A tyrosine flanked by acidic side chains is the landmark of this site on the target, a bacterial colicin/pyocin immunity protein. The binder is an antibody Fv whose heavy-chain loops gather around that ring.

Target sequence: MNNKMDRNELIELVKKILDCEGTEEEVDEMISKLEQNVIDPDISDYIYYDDLTPEQIVDKALAYKPILL

Starting Fv: VH: QVQLQQSGPRLVRPSQTLSLTCAISGDSVTGKRVFWSWIRQSPSRGLEWLGRTAYASEWKNDYAVSVKSRITVNPDTSRNQFTLQLNSVTPEDTALYYCARQHLRRPGPGKGYLDYWGQGTLVTVSS VL: QSALTQPASVSGSPGQSITISCTGTSSDIGGNGYVNWYQQHPDKAPKVLLYEDSKRASGVSSRFSGSKSGNTASLTISGLQAEDQADYHCSSFAGGTELVFGGGTKLTVL

The two are predicted to dock like this:
């Protein structure tokens, strides 16, 4: 498990990303922060390619089941 | 520099399948933050988006409602290209067909613009 | 039948400004759909001019500007030049991912 952002904090971060708040560099930094706080490697693909709400994106990422070796 | 080169037959008979190929140079069909799209243009309907494909962990496809039952867009990673197949064509499918790259400058699949276009292929559907 | 409505033609003289409208509905332009504008010279593929309503693509002159209000977007070309004579197409998104176009506007420079 990564950093300790709760579901609501993750949703608020995704909302900022989808609203494109800030410069492209600032948006990329928010995406990096998001990736550091979830284990799902595909969360940025949900953001760029899927037509999902912030809640759906976060819940999909939190439901991810990694293959543990 | 991204370039899109189209190929395929210019005459197709009614009820057959229209098949066109778009070869990509200067980018990858599996590239990040892009979709690979097909558009057509006719005097009566103007520009009309048909569908697109992208790679994001898996292949994702979106198709226009008007053609969804007849269209397939297929990527080919080994040749760095993507194809359009439109089944059961009629004379109403006669048009100038373009491939294009849809660049996603901002997050979200309903965003972006068509920044590179192929040269166009005029396809006539006639018996 | 195009999803977005544009005038069929517009004309202007060199040095003047002209505006091309693009009107949609609450399901596309009016529903937060971004508007893009494309220029198409005869026998050539379209080329993007503006994206995200008003942002100019790389290499596009500041003479091209865009705006959006309600269901209507506008492309304004100032300091009209002969090479601006072309077809102009607007686009937006309907239903999330479906890209829709206007019928196109032929600009004549007199």
């Amino acid at each position: 498990m990564n950093n300790k952002m709760d579901r609501n904090e993750l949703i608020e971060l995704v909302k900022k990303i989808l609203d494109c708040e800030g410069t492209e560099e600032e948006v990329d930094e928010m995406i990096s922060k998001l990736e550091q706080n979830v284990i799902d490697p595909d969360i940025s693909d949900y953001i760029y390619y899927d037509d999902l709400t912030p809640e759906q994106i976060v819940d999909k990422a939190l439901a991810y089941k990694p293959i543990l070796l | 520099q991204v370039q899109l080169q189209q190929s395929g037959p210019r005459l197709v008979r009614p009820s057959q399948t229209l098949s066109l190929t778009c070869a990509i140079s200067g980018d990858s069909v599996t590239g990040k933050r892009v979709f690979w799209s097909w558009i057509r243009q006719s005097p009566s309907r103007g520009l009309e988006w048909l569908g697109r494909t992208a790679y994001a962990s898996e292949w994702k496809n979106d198709y226009a409602v008007s053609v969804k039952s007849r269209i397939t867009v297929n990527p080919d990673t080994s040749r760095n290209q993507f194809t359009l197949q439109l089944n059961s064509v009629t004379p109403e499918d006669t048009a100038l067909y373009y491939c294009a790259r849809q660049h996603l400058r901002r997050p979200g699949p309903g965003k972006g613009y068509l920044d590179y276009w192929g040269q166009g292929t005029l396809v006539t559907v006639s018996s | 039948q195009s999803a977005l409505t544009q005038p069929a033609s517009v004309s202007g003289s060199p040095g003047q400004s002209i505006t091309i409208s693009c009107t949609g509905t609450s399901s596309d332009i009016g529903g937060n759909g971004y508007v893009n504008w494309y220029q198409q010279h005869p026998d050539k593929a379209p080329k993007v001019l503006l994206y995200e309503d008003s942002k100019r693509a790389s290499g596009v002159s500041s003479r091209f500007s865009g705006s959006k209000s309600g269901n209507t977007a506008s492309l304004t070309i100032s300091g009209l030049q002969a090479e601006d004579q072309a077809d102009y197409h607007c686009s937006s998104f309907a239903g999330g991912t479906e890209l829709v176009f206007g019928g196109g506007t032929k600009l004549t420079v007199l």

All structures and outcomes here are computed from models of the interface, not measured. HC and LC mark the antibody's heavy and light chains, each numbered sequentially rather than by an antibody scheme.

The landmark is target Tyr49, which touches HC Phe35, Ala54, Ala56, Lys60, Leu104 and Pro109 in the starting design. Around it, target Glu24, Asp28, Asp45 and Asp50 form salt bridges with basic HC residues. This design is the current lead until a variant outranks it.

Step 1 combines HC Ala56 to Gln with HC Pro107 to Phe, and the pair ranks lower. In the lead, HC Ala56 in CDR-H2 rests against target Asp45 and Tyr49. HC Pro107 in CDR-H3 sits in a largely hydrophobic patch formed by target Ile17, Cys20, Val27, Ile47 and Tyr48. The variant cannot be placed reliably on the target, so its contacts are unknown and neither substitution can be singled out.

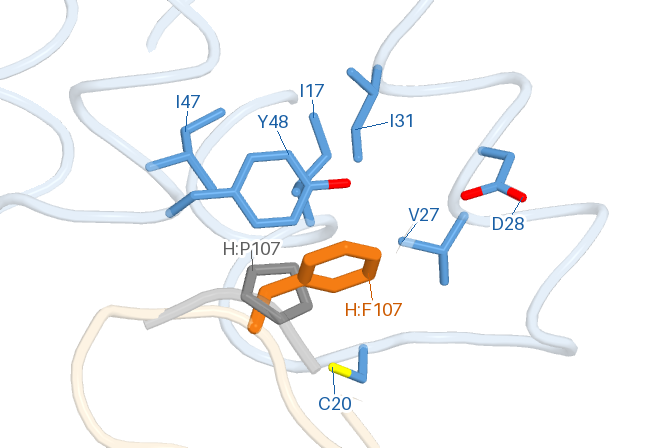
HC Pro107 to Phe near target Ile17, Val27, Ile47 and Tyr48, with the old side chain gray, the new one orange and target residues blue. Each close-up shows one of several predicted models, with close polar atoms joined by dashes; the text follows the consensus of the predictions, so the two can differ.

Step 2, HC Pro107 to Ile alone, is predicted to impair binding. Isoleucine looks chemically reasonable for a nonpolar patch, yet the model settles on no trustworthy arrangement of the complex. Hydrophobicity is apparently not enough. Proline also restricts the backbone, and it may hold the loop in a shape that fits.

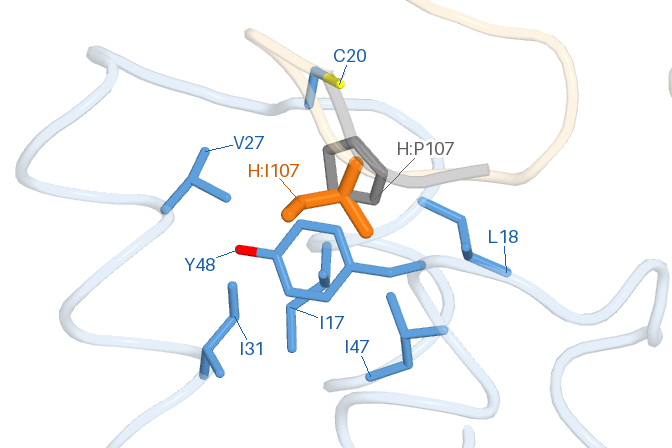
HC Pro107 to Ile among target Ile17, Leu18, Cys20, Val27, Ile47 and Tyr48.

Step 3 changes HC Arg106 to Gln, and predicted affinity stays about level. The arginine lies against target Cys20 and hydrogen-bonds to its backbone. Glutamine keeps the packing without the bond, which suggests that the bond is worth little in this version of CDR-H3. The current lead keeps its arginine.

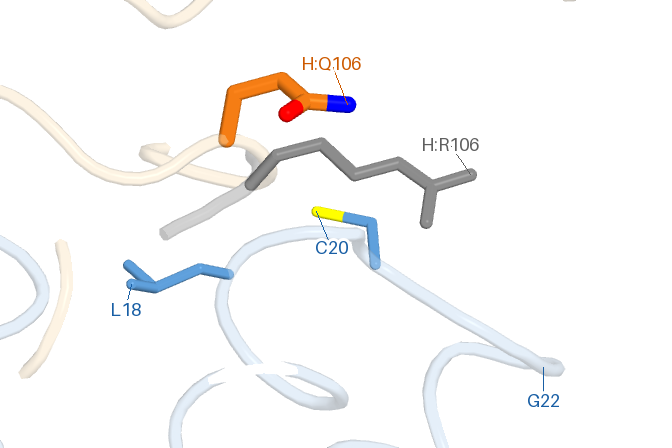
HC Arg106 to Gln beside target Leu18, Cys20 and Gly22.

In step 4, HC Lys60 to Arg comes with HC Pro107 to Leu, and predicted affinity falls. HC Lys60 in CDR-H2 lies along target Tyr49 and pairs with target Asp50. Arginine preserves the charge, but the modelled complex is too uncertain to show whether the salt bridge survives. Step 2 makes the missing proline a plausible cause, while the arginine's own effect remains open.

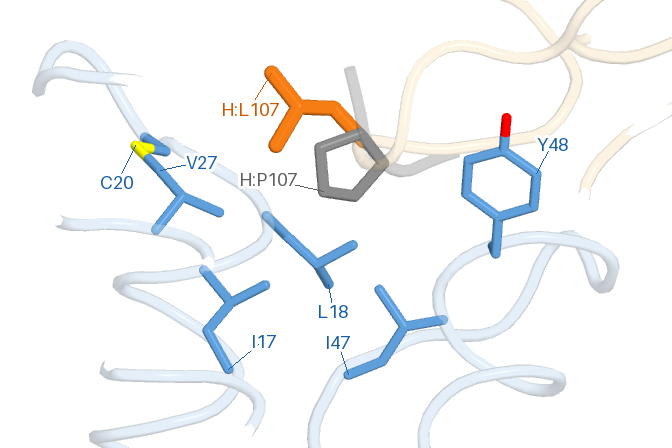
HC Pro107 to Leu with target Ile17, Leu18, Cys20, Val27, Ile47 and Tyr48.

Step 5, HC Pro107 to Arg, ranks lower. A long, flexible, charged side chain replaces a compact ring in mostly nonpolar surroundings, and no dependable binding geometry emerges. The target's many acids evidently do not make positive charge welcome everywhere. The starting design remains the current lead.

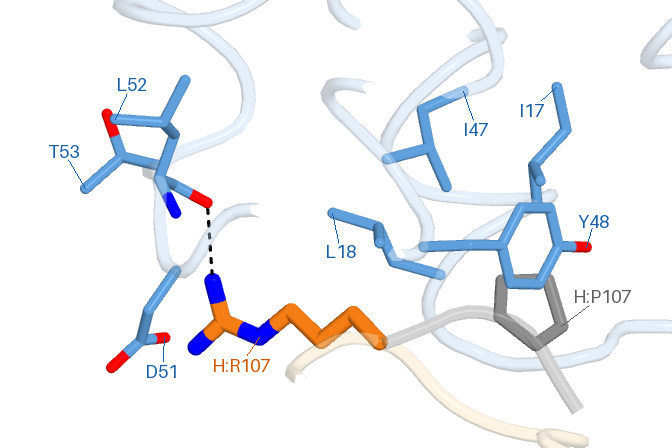
HC Pro107 to Arg near target Ile17, Leu18, Ile47, Tyr48 and Asp51.

Step 6 pairs HC Arg105 to Pro with LC Asn32 to Asp, and predicted affinity rises sharply. HC Arg105 gives up a salt bridge with target Glu24, and the proline only grazes target Glu24 and Tyr48. The gains appear elsewhere in CDR-H3: HC His103 now hydrogen-bonds to target Glu24, HC Leu104 meets target Tyr48, and HC Pro107 reaches target Leu18. A backbone hydrogen bond between HC Gly108 and target Ile47 is lost.

One reading is that the new proline reshapes the loop so that its neighbours fit better. LC position 32 in CDR-L1 makes no lasting target contact with either side chain, but an indirect contribution cannot be excluded. Both substitutions go into the current lead.

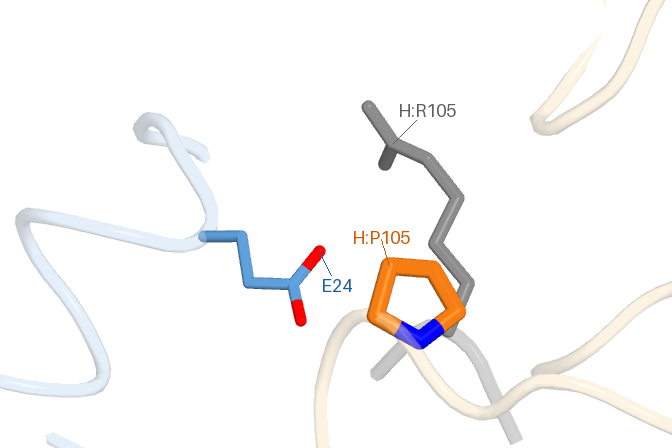
HC Arg105 to Pro next to target Glu24.

Step 7, HC Arg33 to Lys, is predicted to improve binding. In CDR-H1, the arginine forms a salt bridge with target Asp28 and a hydrogen bond to target Tyr48. Lysine drops that hydrogen bond but pairs with both Glu24 and Asp28 of the target, while keeping the packing against Tyr48 and the backbone bond to Tyr49. Its compact charged tip probably fits between the acids better than arginine's broad, flat group. HC Lys33 is carried forward.

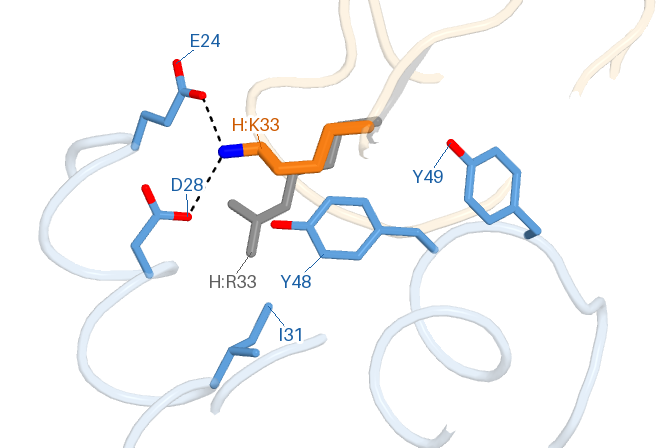
HC Arg33 to Lys with target Glu24, Asp28, Tyr48 and Tyr49.

Step 8 takes HC Lys33 back to Arg and HC Arg106 to Leu, and the result ranks far lower. HC position 33 loses its salt bridge with target Glu24. In the current lead, HC Arg106 hydrogen-bonds to the backbone of target Cys20 and Gly22 and leans on Glu21, whereas leucine offers only packing, against target Cys20, Glu24 and Val27.

The disturbance spreads: HC His103 and Pro105 let go of target Glu24, and HC Pro107 leaves target Leu18. Target Glu24 gains a hydrogen bond from LC Tyr51 but also ends up close to LC Glu52, a likely repulsion. Step 7 suggests that the reversal accounts for some of the loss.

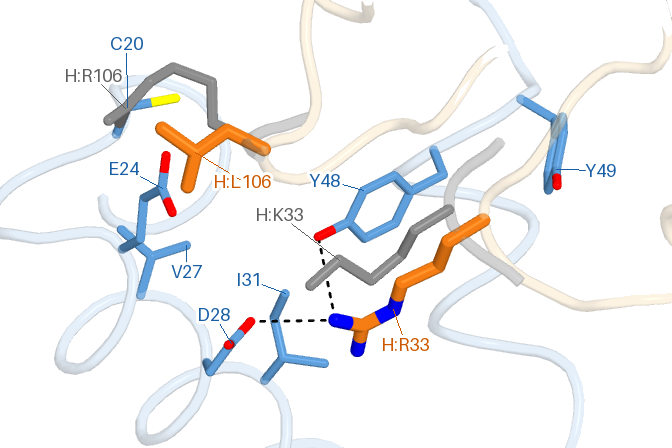
HC Lys33 to Arg and HC Arg106 to Leu around target Cys20, Glu24, Val27, Asp28 and Tyr48.

With HC Arg106 to Tyr and HC Pro107 to Ala in step 9, predicted affinity falls steeply. The pair removes both the arginine that binds the target backbone and the proline now seated against target Leu18, Ile47 and Tyr48. No credible pose is available to show what replaces those contacts. Alanine is small, so crowding at HC 107 is an unlikely explanation, although the tyrosine could be harmful in its own right.

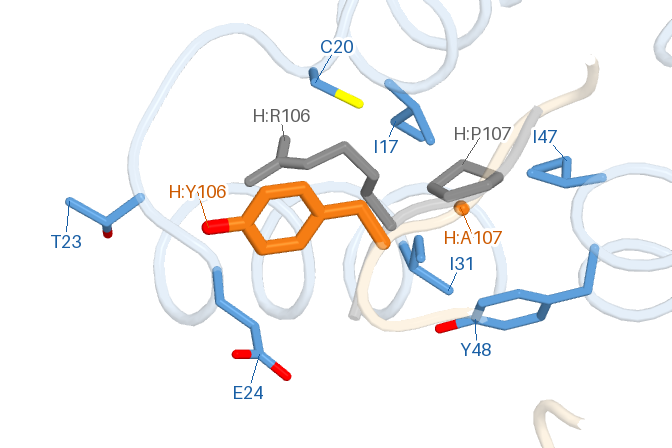
HC Arg106 to Tyr and HC Pro107 to Ala near target Ile17, Cys20, Glu24, Ile47 and Tyr48.

Step 10, HC Val34 to Phe plus HC Arg106 to Val, is predicted to impair binding. HC position 34 binds target Tyr49 through its backbone, and that bond persists with phenylalanine. HC Val106 cannot donate the arginine's hydrogen bonds and instead touches target Val27, as does HC Pro107. The added nonpolar contact may be a poor exchange for those bonds, though a cost from the bulkier phenylalanine is also possible.

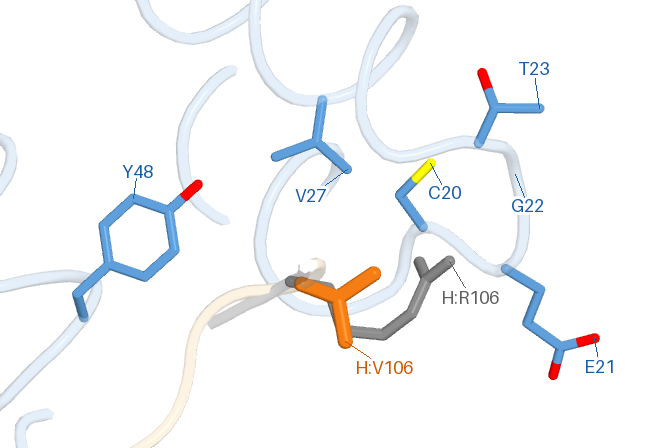
HC Arg106 to Val beside target Cys20, Glu21, Gly22 and Val27.

Step 11 makes HC His103 to Tyr and HC Arg106 to Asn, and ranks lower. Tyrosine retains the histidine's hydrogen bond to target Glu24. Asparagine touches target Cys20 but makes neither of the arginine's bonds to the target backbone, perhaps because it is too short. That is the more visible loss, but the pair does not isolate it.

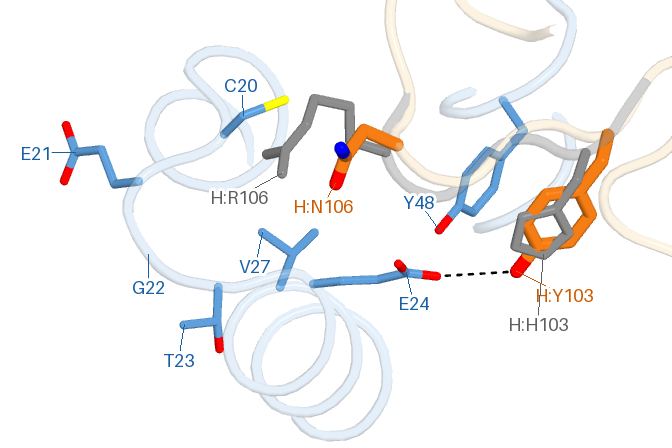
HC Arg106 to Asn and HC His103 to Tyr with target Cys20, Glu21, Gly22 and Glu24.

Step 12 changes only HC Ala56 to Asn, and predicted affinity falls. Alanine fits against target Asp45 and Tyr49. Asparagine keeps the Tyr49 contact, leaves Asp45 and hydrogen-bonds to target Asp50, while HC Lys60 loses its salt bridge to that same acid. The new bond seems to displace a more valuable one, so it pays to check whether a polar group's partner is already occupied.

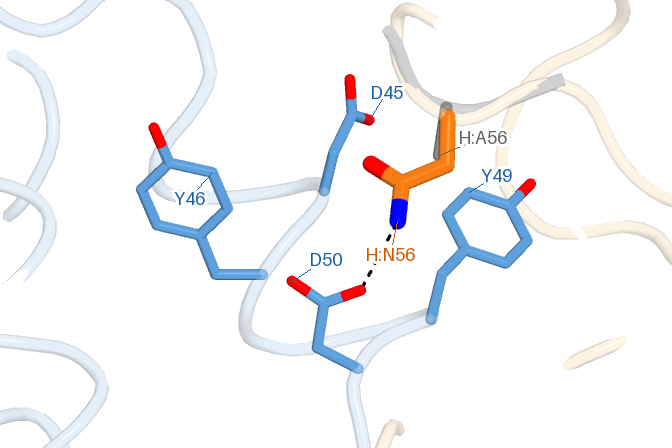
HC Ala56 to Asn among target Asp45, Tyr46, Tyr49 and Asp50.

Step 13, HC Ala54 to Leu, is predicted to impair binding severely. Either side chain at this CDR-H2 position touches target Tyr49, but with leucine present, HC Lys60 no longer lies against the ring. The contact change is modest for so large a drop. A reasonable inference is that the space around the tyrosine accommodates a methyl group, and that leucine crowds it.

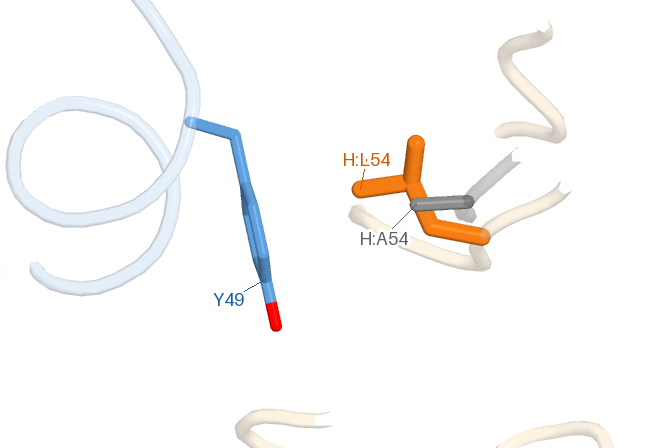
HC Ala54 to Leu beside target Tyr49.

Step 14 combines HC Lys33 to Arg with HC His103 to Tyr and ranks far lower. Arginine recovers its hydrogen bond to target Tyr48 but gives up target Glu24. The new tyrosine, which reaches Glu24 in step 11, makes no consistent target contact here. That acid thus loses both the salt bridge and the hydrogen bond, which may explain the size of the drop. What a side chain does can depend on the substitutions that accompany it.

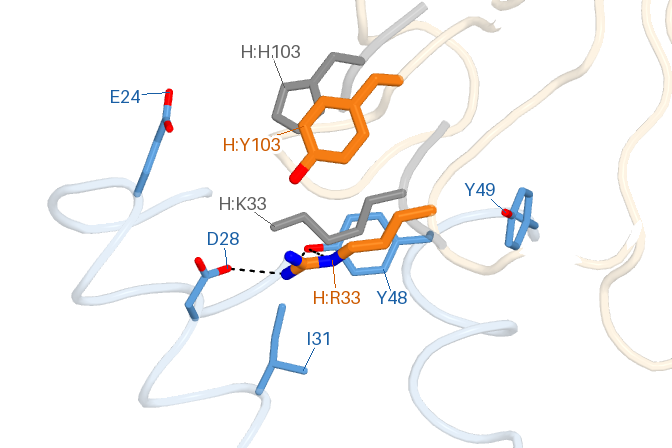
HC Lys33 to Arg and HC His103 to Tyr near target Glu24, Asp28, Tyr48 and Tyr49.

Step 15 combines HC Phe35 to Tyr with LC Lys55 to Arg and ranks higher. HC position 35 keeps an aromatic ring against target Tyr49, with no new target contact from the hydroxyl. In CDR-L2, LC Lys55 hydrogen-bonds to the backbone of target Gly22, and arginine extends this to Glu21 as well. Its forked tip suits neighbouring backbone carbonyls, which is a plausible source of the gain, though neither substitution is tested alone. Both join the current lead.

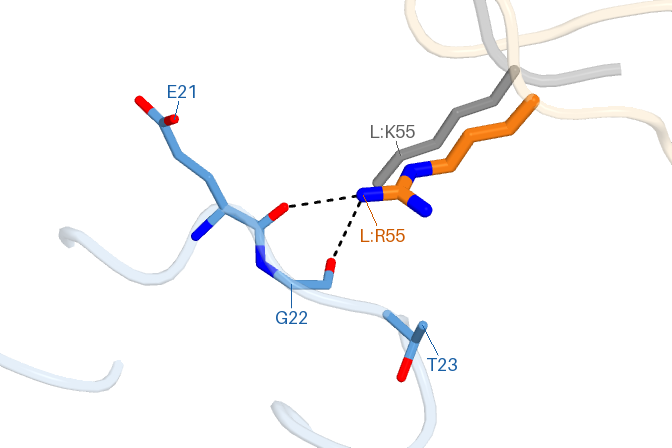
LC Lys55 to Arg alongside target Glu21, Gly22 and Thr23.

In step 16, HC Pro107 to Tyr comes with LC Arg55 to Gln, and predicted affinity falls a long way. The variant gives up the proline seated on target Leu18, Ile47 and Tyr48, along with the arginine that holds the target's Glu21 and Gly22 backbone. Its placement is too doubtful for new contacts to be read, as with every variant lacking HC Pro107. The glutamine's share is unknown.

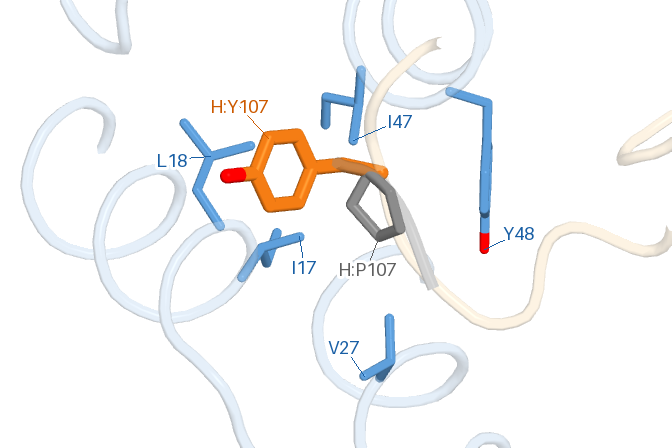
HC Pro107 to Tyr among target Ile17, Leu18, Val27, Ile47 and Tyr48.

The best design overall is the one from step 15, which ranks far above the start and has a confidently modelled interface. It carries HC Arg33 to Lys, HC Phe35 to Tyr, HC Arg105 to Pro, LC Asn32 to Asp and LC Lys55 to Arg.

Final Fv: VH: QVQLQQSGPRLVRPSQTLSLTCAISGDSVTGKKVYWSWIRQSPSRGLEWLGRTAYASEWKNDYAVSVKSRITVNPDTSRNQFTLQLNSVTPEDTALYYCARQHLPRPGPGKGYLDYWGQGTLVTVSS VL: QSALTQPASVSGSPGQSITISCTGTSSDIGGDGYVNWYQQHPDKAPKVLLYEDSRRASGVSSRFSGSKSGNTASLTISGLQAEDQADYHCSSFAGGTELVFGGGTKLTVL

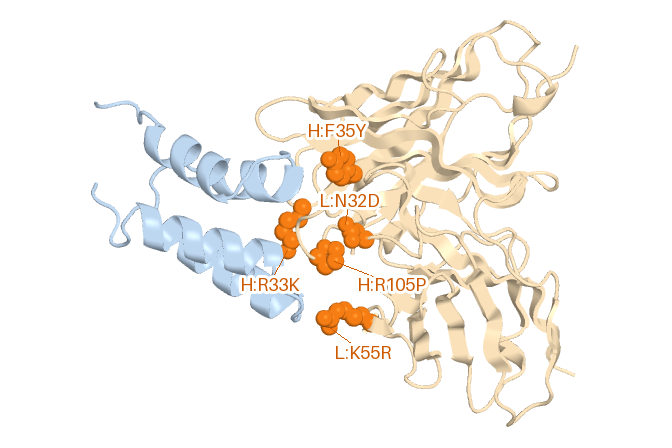
The whole final complex, with the target pale blue, the binder pale orange and the side chains that differ from the start as orange spheres.

For this target, the predictions favor a close fit around Tyr49, with an aromatic ring at HC 35, small side chains at HC 54 and 56, and HC Leu104 spanning target Tyr48 and Tyr49. The surrounding acids call for well-placed polar partners: HC Lys33 between target Glu24 and Asp28, HC His103 on Glu24, HC Lys32 on Asp45 and HC Lys60 on Asp50.

In CDR-H3, they favor proline at HC 107 against the hydrophobic patch, and proline at HC 105 as tested together with LC Asp32. The target backbone from Cys20 to Gly22 appears to suit long hydrogen-bond donors such as HC Arg106 and LC Arg55. That preference rests on paired substitutions, however, and glutamine does about as well at HC 106 in the starting loop. The changes to avoid are replacing HC Pro107, adding bulk at HC 54, competing with HC Lys60 for target Asp50, and stripping target Glu24 of its heavy-chain partners.